The starting design is a 63-residue, three-helix minibinder against an HSF-type DNA-binding domain-containing protein from Brassicaceae. All structures and changes in binding described here are predictions, with nothing measured.

Target sequence: MALNFPKGVSVFHMRIYKVVEDPSSDSVISWGKDNNSFVIWNLEEFTRRDIVGDFDCSRFSEFRSELRYYGFKRIKKGSGELEYGNEDFVRGQPERLKTMMIKAWRKNKAKFKARKAAEELQRLQI

Starting design: MEELFPLFFDARRFVRRKARRNQEELDKADEIPFRFIELFEAGKSLEEAKRELEELYRKVFGR

Co-folded model of the target and the binder:
Amino acid sequence: MALNFPKGVSVFHMRIYKVVEDPSSDSVISWGKDNNSFVIWNLEEFTRRDIVGDFDCSRFSEFRSELRYYGFKRIKKGSGELEYGNEDFVRGQPERLKTMMIKAWRKNKAKFKARKAAEELQRLQI
Amino acid sequence: MEELFPLFFDARRFVRRKARRNQEELDKADEIPFRFIELFEAGKSLEEAKRELEELYRKVFGR
Repeated sequence: MALNFPKGVSVFHMRIYKVVEDPSSDSVISWGKDNNSFVIWNLEEFTRRDIVGDFDCSRFSEFRSELRYYGFKRIKKGSGELEYGNEDFVRGQPERLKTMMIKAWRKNKAKFKARKAAEELQRLQI
Repeated sequence: MEELFPLFFDARRFVRRKARRNQEELDKADEIPFRFIELFEAGKSLEEAKRELEELYRKVFGR
């Protein structure tokens, strides 16, 4: 399977798209029904195959932190499945990964600016 | 500047690999993209910004 990613996409975005699209992993992790999410079907096998190692994580909790950083949201359908989605994570549209990266940038920039503002306020306290 | 975003995020990933399950170090790594921006706004070149960030994180992680 050859995947062409748009210029300017980070390694994380390329790897998550690739691992979800790979049919050899479908019993463990694959696209959700709406083609804008992924589902981890077997967390134990996900860990045993060391899929989190492709993202430089050693534990699932670290992988969840990476997903949050890049703007993935847990999709809760009541079934208990581990499903994560992003409006720009779309099967067949890898060009949208650049948009997801830009949105993640903006979100995390706002957090950084809020921390800087808090630091400035503390510096001005008497 | 958007063409540099992969560099910013990949540098974050590199520094997180050096964090030894230390939440403070992980939090500092998450700021790398914006520290690049601060350095560029201060007039630093890309190479100057890389050196300053490497030195900062070497002191924090490199012992």

On binder helix 1, F5, F8 and F9 cover a hydrophobic patch formed by target Y70, M101, I102 and W105, while R12, R13, R16 and R17 pair with target D56 or E66. On helix 2, F34 lies against target W105 and F112, and E31 and E38 form salt bridges to target R115 and K116. Each design makes swaps in the baseline, the best binder so far.

## Design 1: F5L+R12W

Binder F5 rests on target M101, I102 and W105; binder R12 pairs with target E66 and leans on Y69. The calculation disfavors the swaps. No reliable pose emerges, so lost aromatic surface and lost charge are only possible explanations.

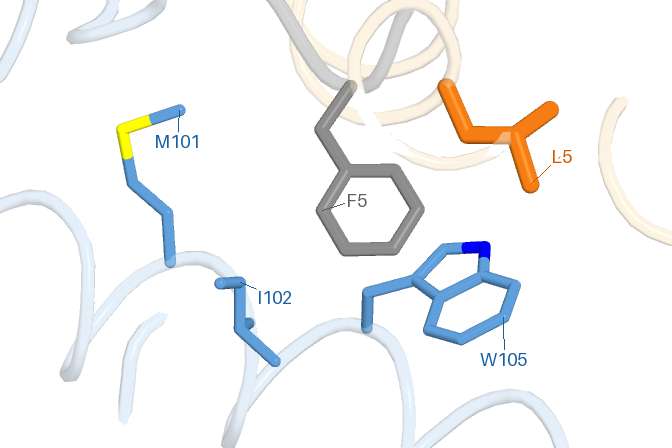
F5L near target M101, I102 and W105, with the old side chain gray, the new one orange and target residues blue. Dashes in these pictures mark polar contacts in a single prediction; only those that persist from model to model count as bonds in the text.

## Design 2: E31D+E55A

Binder E31 touches target F112 and pairs with R115, while E55, on binder helix 3, has no lasting target contact. The modelled interaction gets stronger, and both swaps enter the baseline. D31 keeps the same partners despite nearing target E119, and binder R35 now reaches F112. The shorter acid may let helix 2 settle better, though E55A could also contribute.

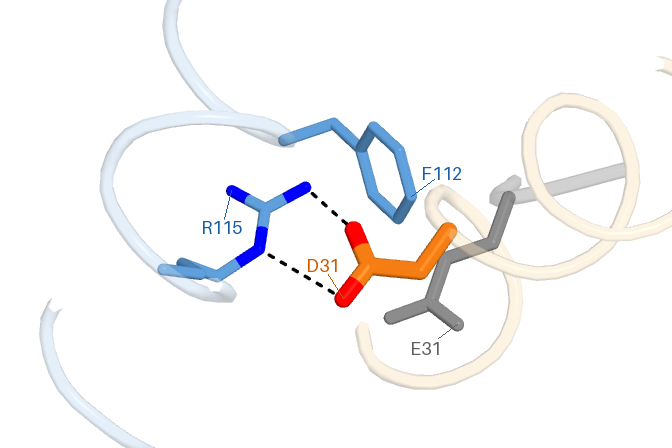
E31D beside target F112 and R115.

## Design 3: F5Y+R35Y+Y57K

Binder F5 now lies against target K98, M101 and I102, and binder R35 meets target F112 and E119. Y57, on binder helix 3, is outside the interface. This combination is disfavored by the calculation. Y5 adds contact with target W105 and a hydrogen bond to K98, but Y35 gives up the E119 salt bridge, and binder R16 loses target E62. The lost charge pairs may outweigh the gains.

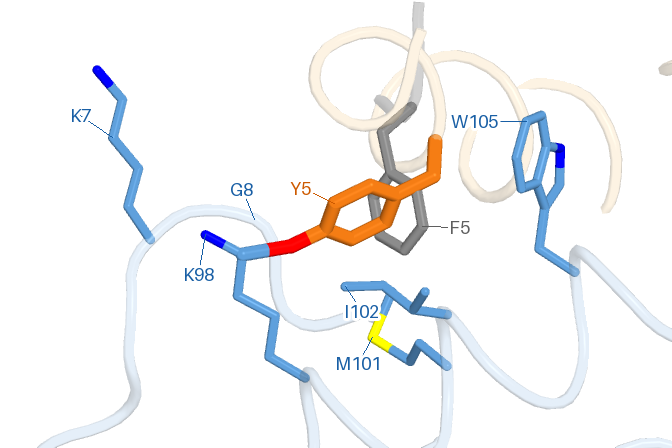
F5Y among target K98, M101, I102 and W105.

## Design 4: F9I+R12L+F34L

Binder F9 sits on target Y70 and M101, R12 engages target E66, Y69 and Y70, and F34 covers target W105, N108, K109 and F112. The modelled interaction gets much weaker, with no dependable placement of the binder. Smaller aliphatic groups probably cannot replace these rings and this charge, but their separate costs are unknown.

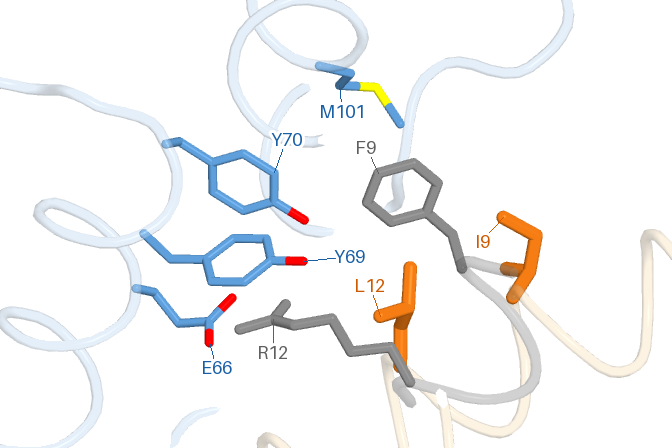
F9I+R12L laid onto the earlier pose, with target E66, Y69, Y70 and M101.

## Design 5: R21Y+Q23W+E38R

Binder loop residue R21 has no stable partner, Q23 hydrogen-bonds to target S65, and E38 meets target F112 and K116. The result is a weaker modelled interaction. Y21 grazes target R59, W23 moves to target S61, and R38 puts a positive charge beside K116. Turning that salt bridge into repulsion is a likely cost.

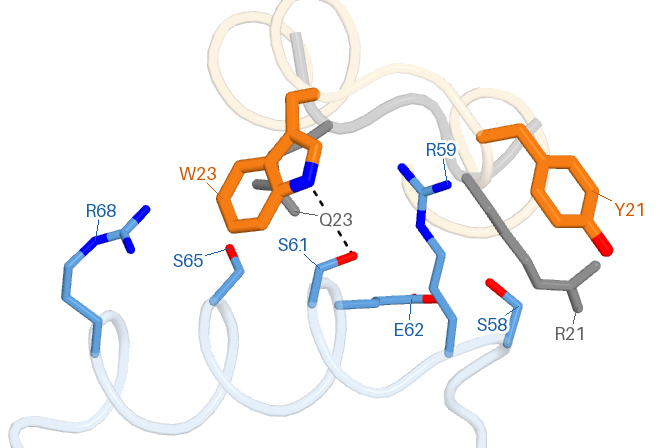
Q23W and R21Y near target R59, S61 and S65.

## Design 6: F5Y+P6E

Binder F5 contacts target K98, M101 and I102, while its neighbor P6 has no lasting partner. The calculation favors this pair, which joins the baseline. Y5 extends to target W105, E6 touches target G8, and binder F9 gains target Y69. Removing proline may steady helix 1. Since F5Y also appears in the disfavored design 3, the accompanying swaps evidently matter.

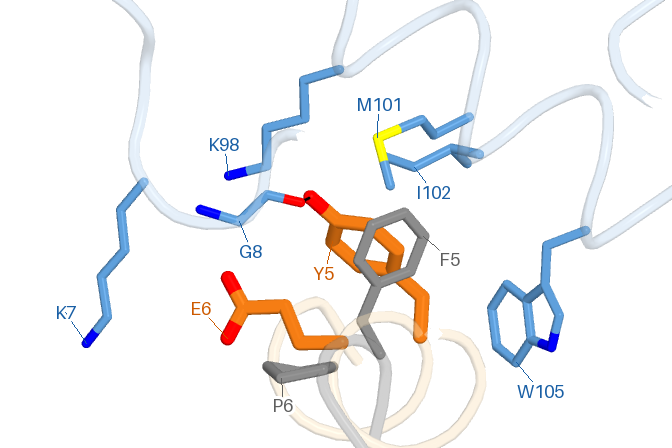
F5Y+P6E with target G8, K98, M101, I102 and W105.

## Design 7: D10E+R21K+E38D

Binder D10 has no stable contact, R21 makes a backbone hydrogen bond to target R59, and E38 meets target F112 and K116. The modelled interaction weakens. E10 stays unengaged, K21 only brushes R59, and D38 keeps the K116 salt bridge but leaves F112. Either loosened contact could be responsible.

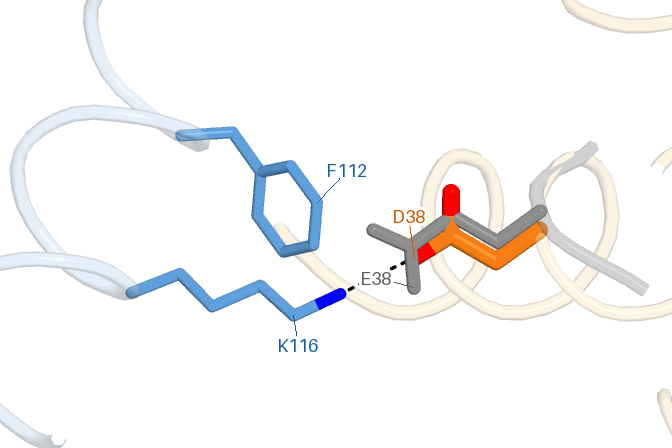
E38D beside target F112 and K116.

## Design 8: R12F+D31E

Binder R12 pairs with target E66, leans on Y69 and hydrogen-bonds to Y70; binder D31 meets target F112 and R115. The calculation strongly disfavors the design and finds no trustworthy pose. Phenylalanine cannot supply arginine's polar bonds, a plausible cause, although restoring E31 may add to the damage.

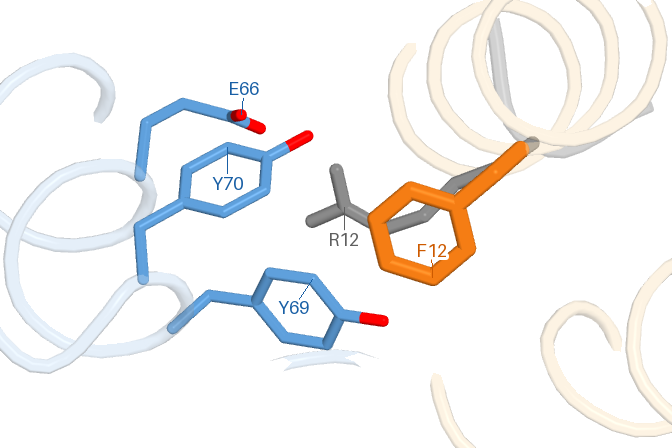
R12F with target E66, Y69 and Y70.

## Design 9: L26H+D31W

On binder helix 2, L26 touches target E62, and D31 holds target F112 and R115. The modelled interaction becomes far weaker. Neither new residue keeps a stable contact, and binder R35 slips off F112. A bulky, neutral ring seems a poor substitute for an acid facing R115, though H26 may share the blame.

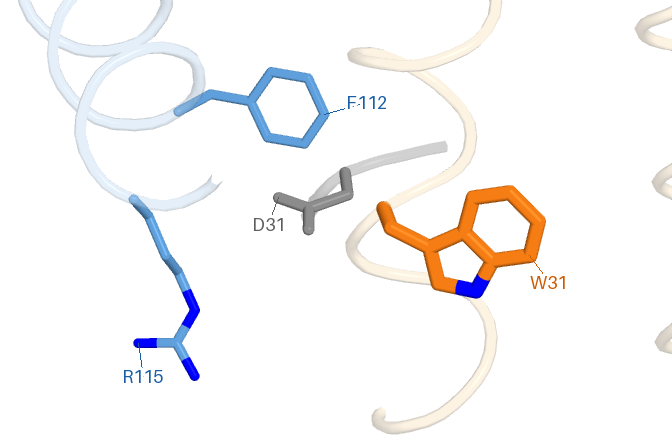
D31W near target F112 and R115.

## Design 10: F9L+F14I

Binder F9 nestles among target Y69, Y70, M101 and W105, whereas binder F14 has no regular partner on the target. These swaps are heavily disfavored by the calculation. L9 only skims Y70 and M101, and other helix 1 contacts shift. Leucine probably underfills the aromatic site, while F14I might disturb the binder's own packing.

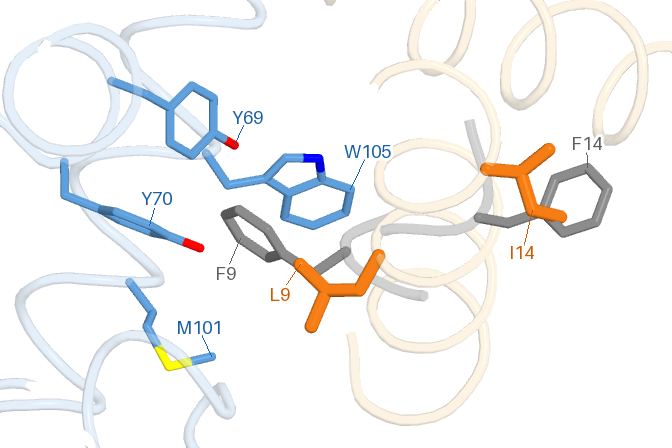
F9L+F14I with target Y69, Y70, M101 and W105.

## Design 11: E2D+Y5H+R12Y

Near the binder's N-terminus, E2 pairs with target K98 and Y5 covers target K98, M101, I102 and W105. Binder R12 engages target E66, Y69 and Y70. A much weaker modelled interaction follows, without a reliable pose. Every design replacing R12 ends up unplaced, suggesting that its salt bridge matters, although it is never swapped alone.

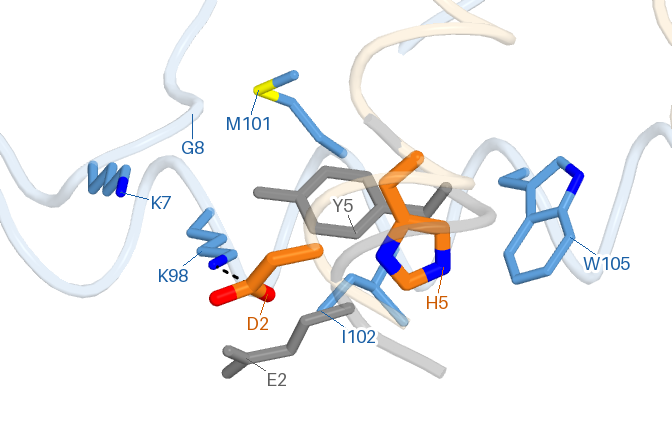
Y5H and E2D near target K98, M101, I102 and W105.

## Design 12: F8A+F9P

Binder F8 and F9 share target W105, with F9 also reaching target Y69, Y70 and M101. The calculation disfavors the pair by a wide margin. A8 loses contact, and P9 touches target S10 instead. The swaps likely strip the hydrophobic center of the interface, and proline may also distort helix 1.

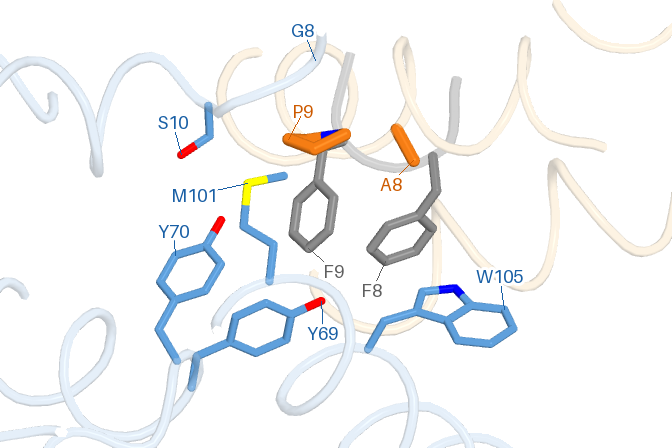
F8A+F9P with target S10, Y69, Y70, M101 and W105.

## Design 13: R21K+F34R

Binder R21 has its backbone bond to target R59, and F34 lies along target W105, N108, K109 and F112. The modelled interaction weakens sharply. K21 is unengaged, while R34 hydrogen-bonds to N108 and the W105 backbone. Those bonds may not repay placing a positive charge among aromatic rings and beside K109.

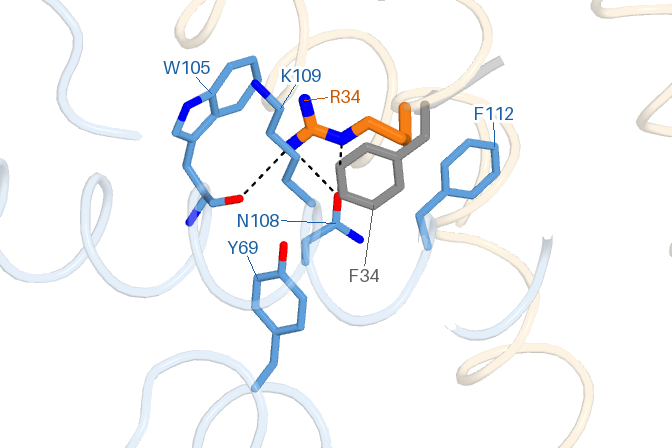
F34R among target W105, N108, K109 and F112.

## Design 14: Y5F+D31E

Both swaps restore starting residues: binder Y5 covers target K98, M101, I102 and W105, and D31 meets target F112 and R115. The calculation strongly disfavors the reversal. F5 keeps the same partners, but E31 loses its own, and binder R35 leaves F112. This points toward position 31, although glutamate does make those contacts in the starting design.

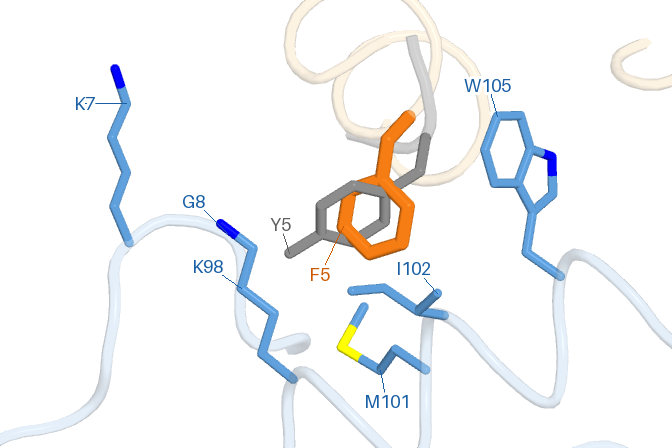
Y5F with target K98, M101, I102 and W105.

## Design 15: N22T+P33A+E38D

Binder loop residue N22 grazes target R59. On binder helix 2, P33 has no stable partner, and E38 meets target F112 and K116. The modelled interaction strengthens, and all three swaps carry forward. T22 and A33 add no contacts, but D38 pairs with target K113 as well as K116, and binder E6 gains target K98. Since E38D is also in the disfavored design 7, its value may depend on context, perhaps a more regular helix without proline.

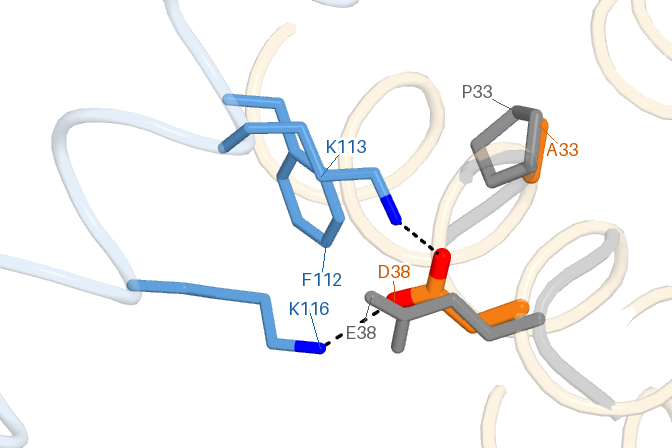
E38D and P33A near target F112, K113 and K116.

## Design 16: D30S+R35Y

Binder D30 lightly touches target Y69, and R35 rests on target F112. The calculation disfavors the change. S30 remains marginal, and Y35 scarcely reaches F112. As in design 3, tyrosine may suit this edge less well than a long, flexible arginine, though neither design isolates it.

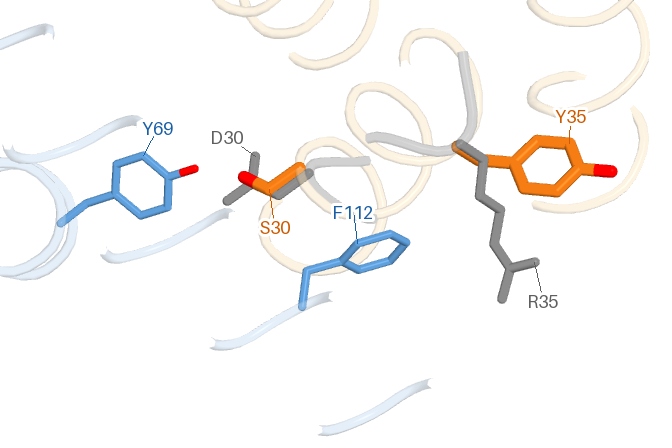
D30S+R35Y with target Y69 and F112.

## Design 17: R21K+E25S

Binder R21 now hydrogen-bonds to target D56 and R59, touches S58 and pairs with E62; binder E25 has no lasting contact. The modelled interaction gets weaker. Neither new residue engages the target, and binder R20 takes over D56 and E62. Lysine keeps the charge but probably cannot reproduce arginine's spread of hydrogen bonds.

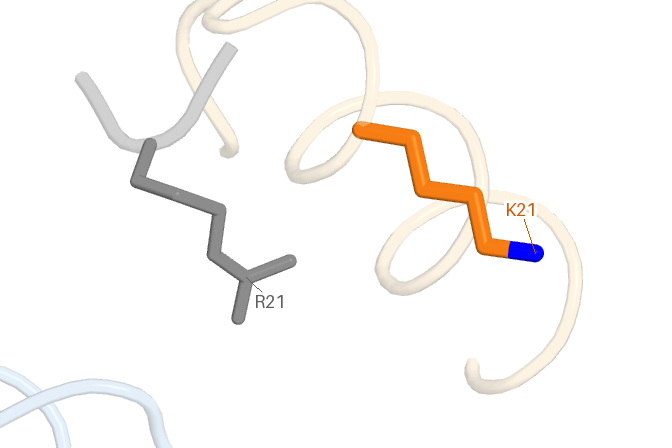
R21K, with the old binder laid onto the new pose.

## Design 18: E24R+E25S

E24 and E25 sit early in binder helix 2, without stable target contacts. The design is disfavored by the calculation. The new residues are equally unengaged, yet binder R21 loses target D56, S58 and R59. The acids may help position the neighboring loop.

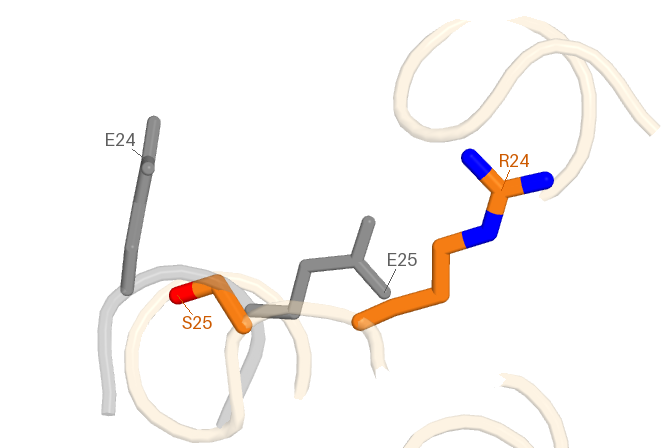
E24R+E25S, with the old binder laid onto the new pose.

## Design 19: L39A+L53A

Binder L39, on helix 2, and L53, on helix 3, make no sustained contact with the target. The modelled interaction is much weaker. The alanines make none either, so contacts do not explain the result. The leucines may support the binder's fold.

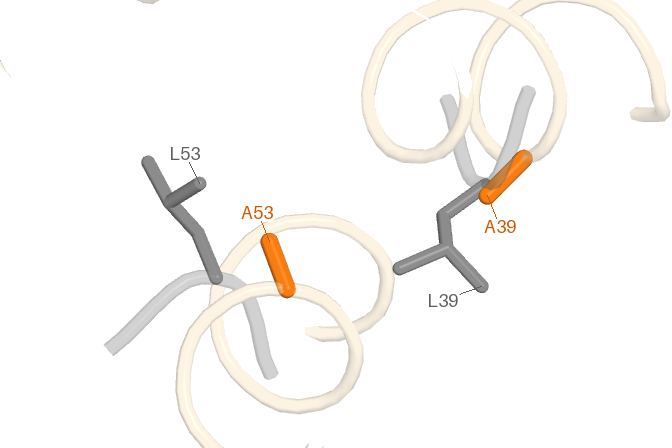
The binder swaps L39A+L53A in close-up.

## The resulting binder

Design 15 is best overall, with a modelled interaction much stronger than at the start. It carries F5Y+P6E+N22T+E31D+P33A+E38D+E55A.

Final sequence: MEELYELFFDARRFVRRKARRTQEELDKADDIAFRFIDLFEAGKSLEEAKRELEALYRKVFGR

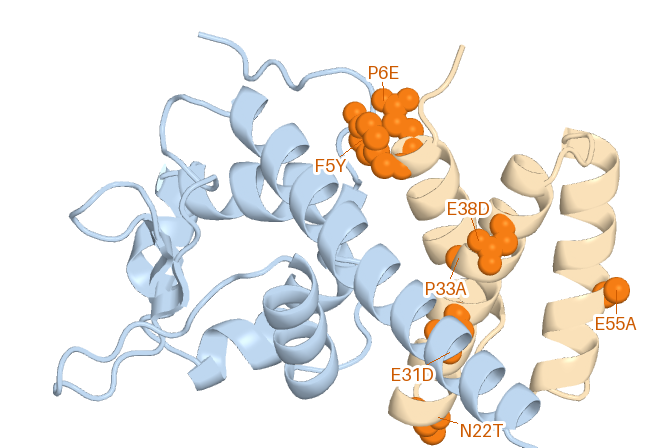
The final complex, with the target pale blue, the binder pale orange and side chains that differ from the start as orange spheres.

The predictions favor an aromatic center: binder Y5, F8, F9 and F34 around target W105, with F9 reaching target Y69 and Y70 and F34 reaching target F112. On one flank they favor binder arginines at 12, 16 and 21, facing target D56, E62 and E66. On the other they favor short acids at binder 31 and 38, facing target K113, R115 and K116, with binder R35 against F112.

Because the swaps come in groups, these preferences are inferences. The calculation tends to disfavor designs that shrink or charge the central rings, replace binder R12 or R21, put bulk at 31 or reverse the charge at 38. It also appears to favor a well-supported scaffold, without prolines at 6 and 33 and with L39 and L53 left intact.